Shaping a helical minibinder for a pirin domain

A protein surface that mixes hydrophobic side chains, charges of both signs and exposed backbone poses a chemical problem: a binder has to cover the nonpolar parts while compensating any polar group that it cuts off from water. Here that surface belongs to a pirin C-terminal domain-containing protein from Thermaceae, and the design is a 63-residue minibinder. All structures and effects on binding are computed, not measured.

Target sequence: MYRQPREAYEARIHTTHYRLYGMMYLIPGGGTADLLNAEGKNYLPTTGVLLYEAGHQHPPDPKDLKASINFVAVQKNHIRWLVGGRPATLRTSRAMVERRRLALLYSGYFLAGDLEVPKGVRLSDFLSLAKPFQTLHSAGLYLLQPQRPVIEIEPYERFEFVTVNLAQAEGVLEAPTGAPEDTRLTLFG

Starting binder sequence: MRREFRRKLRRIRRMFDRRDREAALLMFAYLLAHATPEEREVLAEFADRNSQAFRDVYDELSR

A model of the two together, with the target as the first chain:
């Protein structure tokens, strides 16, 4: 039986202290969260890596470039969030899950998006029991600005999906279901 | 890994023993659907040692 080669995907990886831009390698049919949750593998191999200071800016400021590296094994538990690859494969009936909109707090910004959670499970229980890497759908990155209340903040960047490490968010909160993105910002105000 | 995963299952058992029975079974089914082979072995042991309800879910999803 012929094994399919891994597929190369561009990845933008936000870690505790860095941003890395490089290539990661998915098995055909698998998603990014599935790769990151794989048991027994604490590192994500990456190639052709540009290493920048931490931050949210995209494209990165060239002055923040720290290194160009042919290979980096990125420790998964330092990954905060990642752009690239494919969303995780839902392995249950879609009737078993519902989408819940979350905001993940970071320093100076938050990510908001839809998480698939089993119906009837409290979010706090899901966050404690699920695997750490999860897919947020219909996501956005929002800058926190201390002189502007969170009444009308437009997203700095939008994503079809992002892969997040729930264990690395500085805070998690739930937005009302069906609310416009702007409505969630009034919850801080 | 196995120790941490078993700790999660103890939390599911506590949910089941309280008034969160349906949520506990749904979370168990979710973990089983996304389980690695090693995790599946632990889930089978859990089902054998706890309520028939977990065993029924395990058997239904393992066909």
């Amino acid at each position: 039986m012929y094994r399919q080669p891994r597929e190369a995907y561009e990845a933008r990886i936000h870690t505790t202290h860095y941003r890395l831009y490089g290539m990661m390698y998915l098995i055909p049919g698998g998603g990014t969260a599935d790769l990151l949750n794989a048991e027994g593998k604490n590192y994500l191999p990456t190639t052709g890596v540009l290493l920048y200071e931490a931050g949210h800016q995209h494209p990165p400021d060239p002055k923040d470039l720290k290194a160009s590296i042919n290979f980096v094994a990125v420790q998964k538990n330092h990954i905060r969030w990642l752009v690239g690859g494919r969303p995780a494969t839902l392995r249950t009936s879609r009737a078993m899950v519902e989408r819940r909109r979350l905001a993940l707090l970071y320093s100076g910004y938050f990510l908001a998006g839809d998480l698939e959670v089993p119906k009837g499970v409290r979010l706090s229980d899901f966050l404690s029991l699920a695997k750490p890497f999860q897919t947020l759908h219909s996501a956005g990155l929002y800058l926190l600005q201390p002189q502007r209340p969170v009444i009308e903040i437009e997203p700095y960047e939008r994503f079809e999906f992002v892969t997040v490490n729930l264990a690395q968010a500085e805070g998690v909160l739930e937005a009302p279901t069906g609310a416009p993105e702007d409505t969630r910002l009034t919850l801080f105000g | 890994m196995r120790r941490e995963f078993r700790r999660k299952l103890r939390r599911i058992r506590r949910m089941f023993d309280r008034r969160d029975r349906e949520a506990a079974l749904l979370m168990f089914a979710y973990l089983l659907a996304h389980a690695t082979p090693e995790e599946r072995e632990v889930l089978a042991e859990f089902a054998d040692r706890n309520s028939q309800a977990f065993r029924d879910v395990y058997d239904e999803l393992s066909r």

Every mutation is in the binder. Each mutant is made from the running best, initially the starting design, and compared with it.

1. The R19E mutant is predicted to bind much more strongly than the starting design. The arginine, in helix 1, has no lasting contact with the target, whereas the glutamate forms a salt bridge with target R122. That attraction seems to outweigh having the like charge of target D125 nearby. Binder A23 and L26 also gain packing against target G120 and M96, respectively. R19E is carried forward.

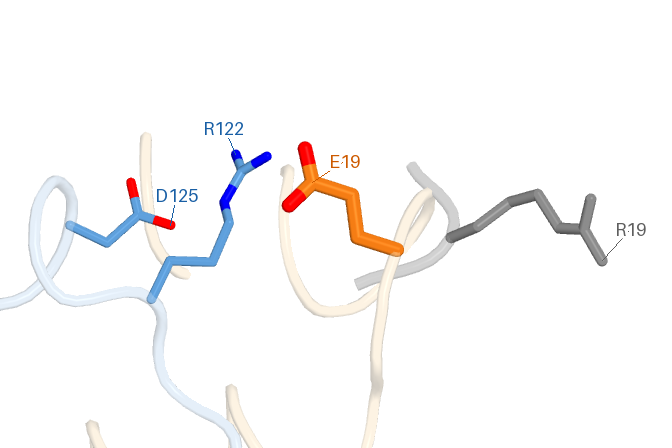
R19E beside target R122 and D125, with the old side chain in gray, the new one in orange and target residues in blue. Each close-up shows one of several predicted models, with close polar atoms joined by dashes; the discussion ignores those that don't recur across predictions.

2. With Y30R, the binder is predicted to hold the target far less firmly. The tyrosine, in helix 2, rests against target P118 and F126, and with arginine there the binder cannot be placed reliably. A flexible, charged side chain is probably a poor partner for these nonpolar rings. Y30 stays.

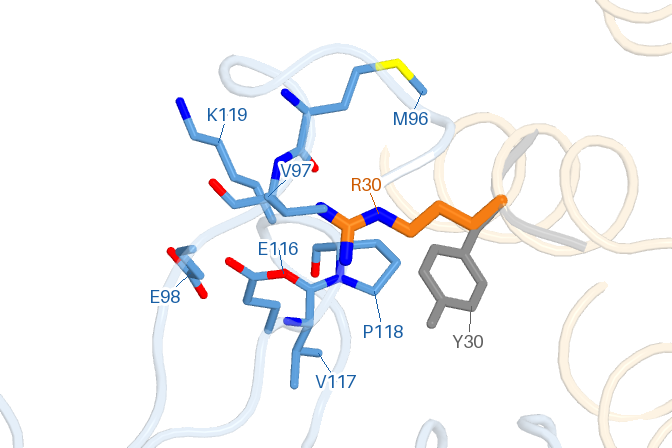
Y30R superimposed on the earlier pose, near target V97, E116 and P118.

3. T36N reads as a predicted gain for binding. Threonine and asparagine both lie against target E39 from this loop position, but binder E38 no longer sits close to that same glutamate. Relief of the repulsion between the two acids may account for the gain. This mutant becomes the running best.

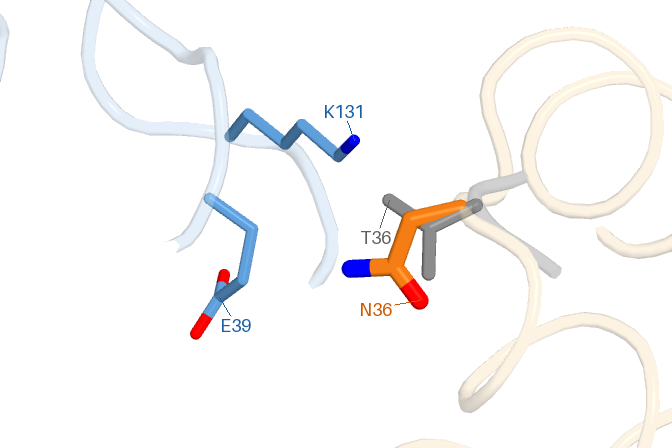
T36N with target E39 and K131.

4. For R11K, E19I and A23L together, predicted binding moves sharply downward. In the running best, binder R11 pairs with target D125 and leans on L129, binder E19 pairs with target R122, and binder A23, in helix 2, fits against target G120 and V121. The mutant has no dependable pose. Isoleucine cannot make a salt bridge, lysine has less reach than arginine, and leucine may crowd its neighbours, but their effects cannot be separated here. None is kept.

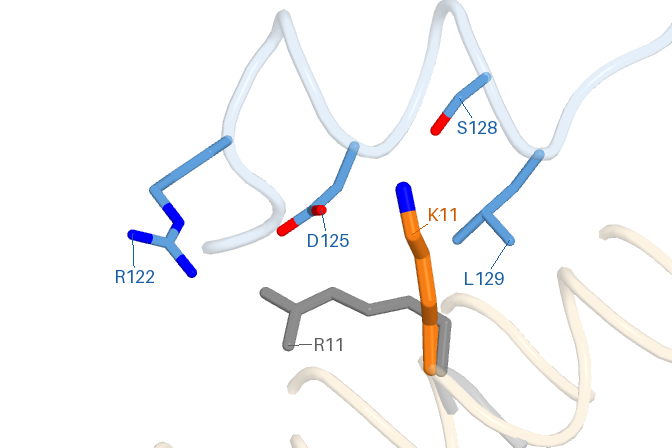
R11K superimposed on the earlier pose, near target R122, D125, S128 and L129.

5. The mutant assessed here is H34E, and its predicted binding is much weaker than that of the running best. H34, in helix 2, lies against target R91 and makes a backbone hydrogen bond to target K131. Glutamate might seem suited to these basic neighbours, yet no convincing complex emerges, so charge alone does not explain the result. The running best is unchanged.

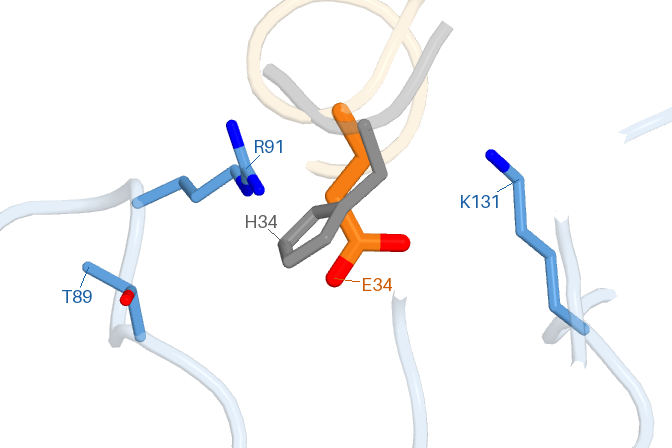
H34E with target T89, R91 and K131.

6. With K8F, the modelled grip on the target is far looser. From helix 1, the lysine both packs against target L129 and hydrogen-bonds to its backbone. The phenylalanine mutant finds no well-defined position, perhaps because a rigid ring fits badly where a slender chain with a polar tip lay. K8 is retained.

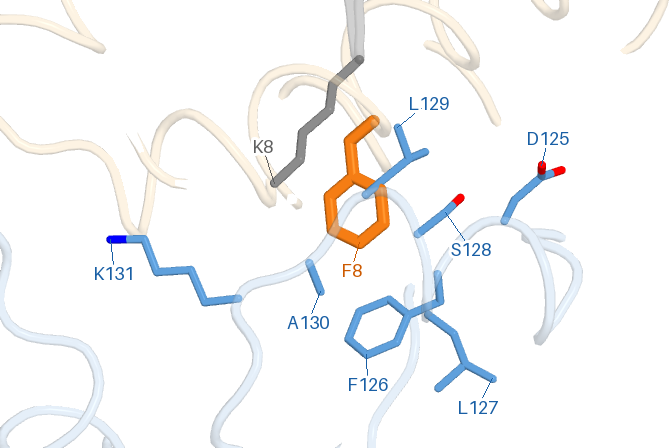
K8F superimposed on the earlier pose, near target S128, L129 and A130.

7. Y30F amounts to a large predicted loss for binding. Phenylalanine keeps the contacts with target P118 and F126 and adds V97, but elsewhere helix 2 gives up packing against target P118, K119 and G120. Only a hydroxyl has been removed, and the ring's own contacts do not explain the cost. The hydroxyl may help set how the helix sits. The mutation is dropped.

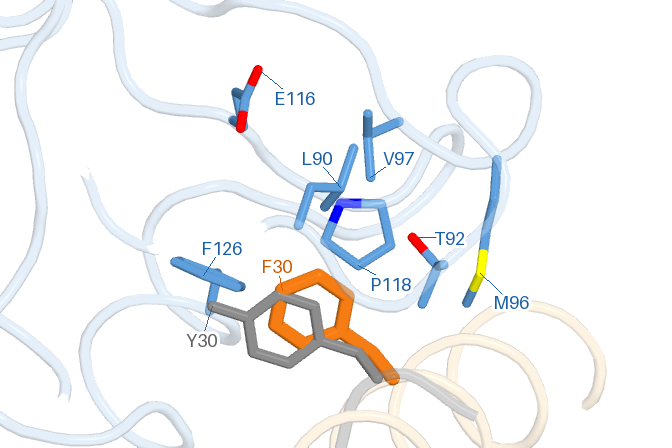
Y30F among target V97, P118 and F126.

8. For A23F, the predicted direction is steeply downward. Alanine nestles against target G120 and V121, and with phenylalanine the binder's placement becomes uncertain. Since glycine has no side chain, a helix can approach it closely, probably leaving space for a methyl group but not a ring. A23 stays.

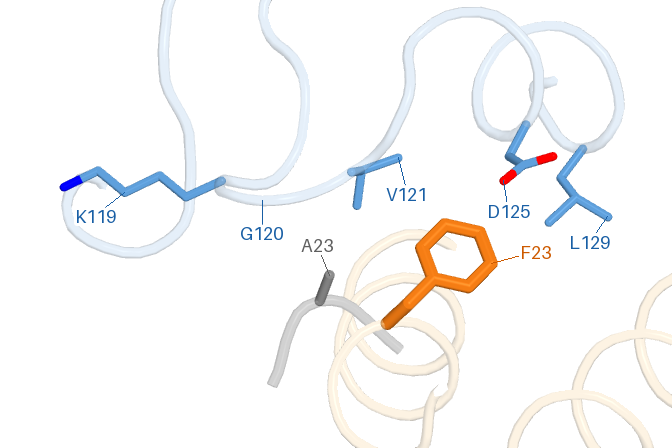
A23F with target K119, G120 and V121.

9. The Y30I mutant has far weaker computed binding than the running best. The tyrosine's packing against target P118 and F126 gives way to a complex that cannot be modelled with confidence. Isoleucine is hydrophobic but short and branched. Taken with arginine and phenylalanine, it suggests that this site depends on tyrosine's shape and hydroxyl together. Y30 is retained.

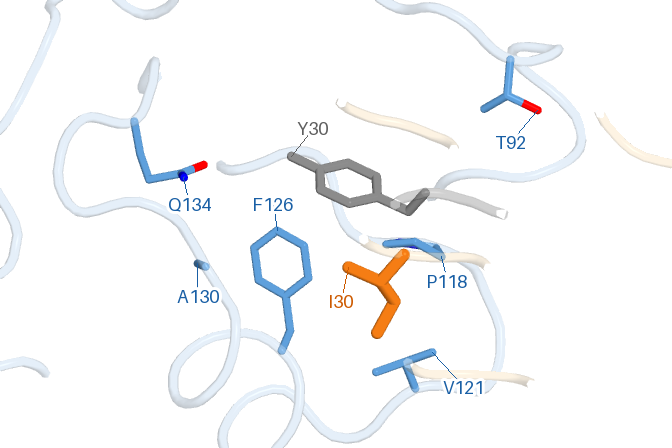
Y30I with target P118, F126 and Q134.

10. With L26E, the binder is expected to hold the target less firmly. Leucine, in helix 2, packs against target M96 and K119, while glutamate only grazes these and target P118 and V121. No salt bridge forms with the lysine, so the mutant appears to surrender packing without finding a partner for its charge. It is set aside.

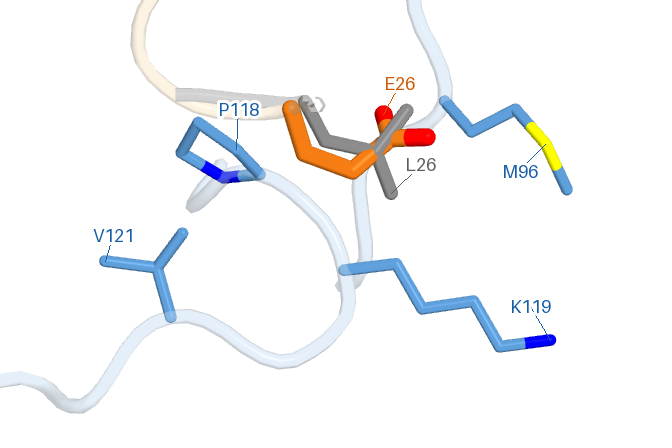
L26E with target M96, P118, K119 and V121.

11. H34M comes out as a heavy loss for predicted binding. Methionine still touches target R91, but the backbone hydrogen bond to target K131 disappears. Binder A23 and L26 lose some packing, and binder E38 is again close to target E39. A side chain can apparently influence a backbone bond by changing how the binder is seated. H34M is not kept.

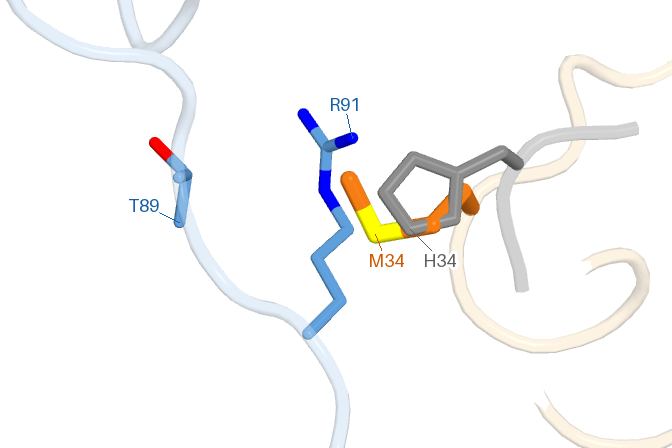
H34M with target T89 and R91.

12. For L26N, predicted binding moves upward. Asparagine trades leucine's packing against target M96 and K119 for a hydrogen bond to the K119 backbone, while binder H34 shifts from target R91 to L90. A short, neutral amide can both donate and accept hydrogen bonds, which may suit this loop better than either leucine or the charged glutamate. L26N joins the running best.

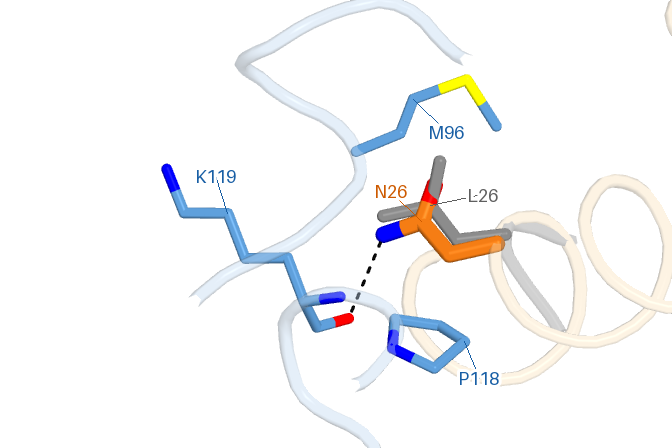
L26N with target M96, P118 and K119.

13. The mutant under assessment is M1S, and its modelled binding is stronger than that of the running best. The N-terminal methionine has no persistent contact at this stage, whereas serine makes a backbone hydrogen bond to target E39. The smaller residue plausibly lets the end of the chain settle against the target. M1S is carried forward.

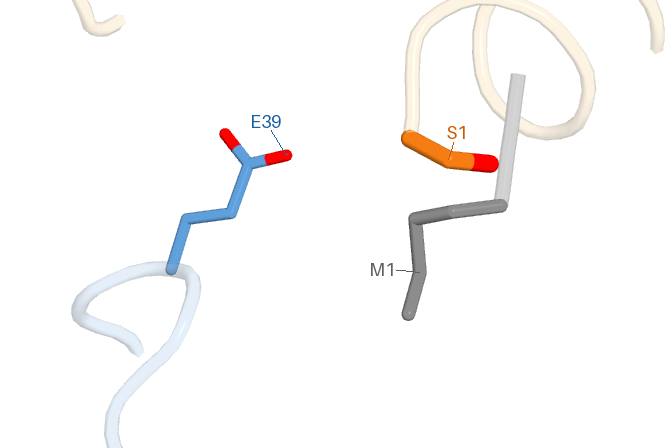
M1S with target E39.

14. With R14H, H34E and L61V, the binder is predicted to hold the target more firmly. Position 14, in helix 1, has no stable contact before or after. E34 keeps the backbone hydrogen bond to target K131 but loses histidine's packing against L90. In helix 4, V61 retains leucine's contact with target T92 and adds R94, which binder N26 and A29 now engage too. No single mutation can take the credit. H34E alone was very costly earlier, so its tolerance here presumably reflects its companions or the intervening L26N and M1S. All three mutations are kept.

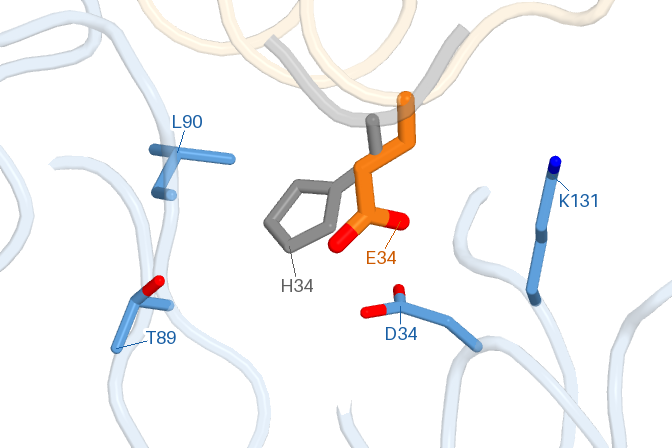
H34E with target T89, L90 and K131.

15. D20L, Y30N and L31D together are a large predicted loss for binding. By now binder Y30 lies among target L90, A95, V97, P118 and F126 and hydrogen-bonds to Q134. Binder D20, in a loop, merely brushes target G120, as L31 in helix 2 does target L129. The mutant yields no trustworthy pose. Losing the tyrosine is a likely cause, though the other mutations may contribute. The running best stands.

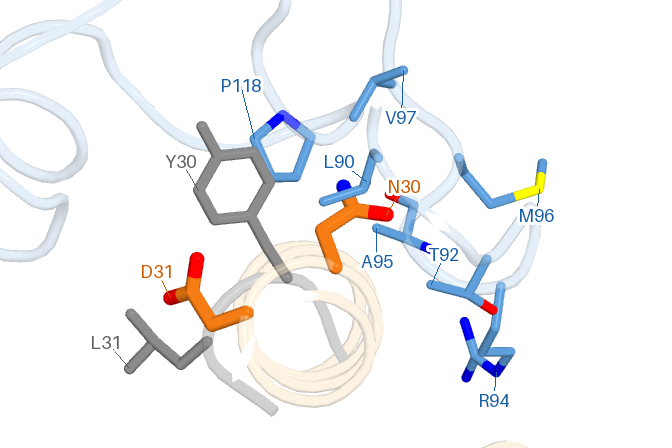
Y30N and L31D superimposed on the earlier pose, near target L90, A95, V97 and P118.

16. For K8W, computed binding falls sharply. Tryptophan preserves both the packing against target L129 and the hydrogen bond to its backbone, and it also reaches A130. Farther away, however, binder E22 loses its salt bridge with target R94, and binder N26 loses contact with target A95 and M96. As with phenylalanine, a bulky ring here may disturb the seating of the whole binder. K8 stays.

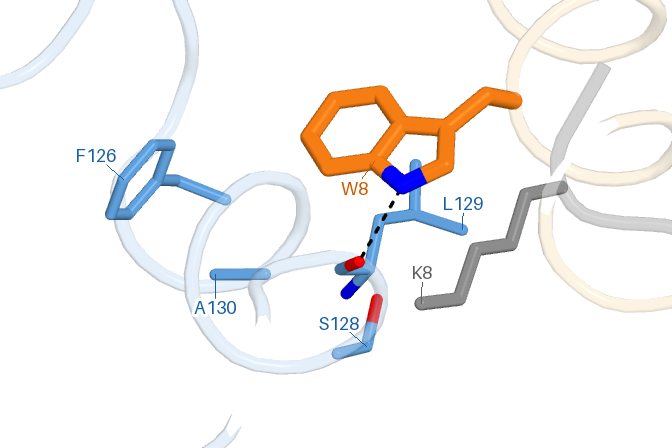
K8W with target F126, S128, L129 and A130.

The best design overall is mutant 14, which carries M1S, R14H, R19E, L26N, H34E, T36N and L61V. Its interface is modelled with confidence, and its predicted binding is far stronger than that of the starting design.

Final binder sequence: SRREFRRKLRRIRHMFDREDREAALNMFAYLLAEANPEEREVLAEFADRNSQAFRDVYDEVSR

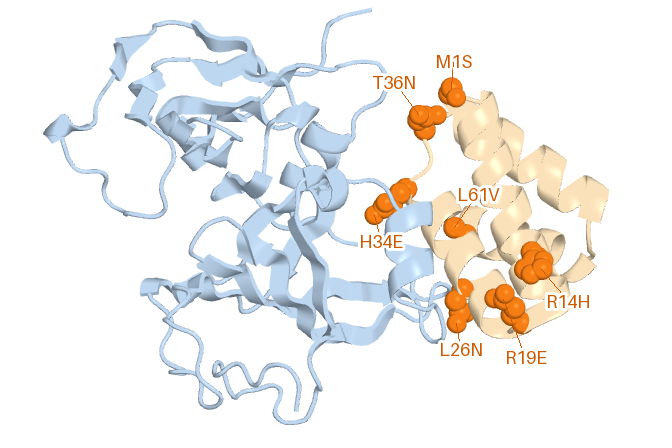
The whole final complex, with the target in pale blue, the binder in pale orange and side chains that differ from the start as orange spheres.

The predictions favor a binder whose helix 2 carries the centre of the interface. They call for tyrosine at 30, against target P118 and F126 and bonded to Q134; a small side chain at 23, facing target G120 and V121; and a neutral amide at 26, reaching target R94 and the K119 backbone. Binder M27, never varied, adds broad hydrophobic packing.

Around that centre, they favor complementary charges: binder E19 with target R122, binder R11 with target D125, binder E39 with target K131, and binder E22 and E60 with target R94. Of these, only position 19 is tested on its own. At the edges, the preferred binder residues are a slender lysine at 8, serine at 1 and asparagine at 36. Position 34 depends on context, with histidine or glutamate serving in designs that keep its backbone bond to target K131.

The predictions argue against aromatic bulk at binder positions 8 and 23, glutamate at 26, methionine at 34, and replacing Y30, even with a residue as similar as phenylalanine.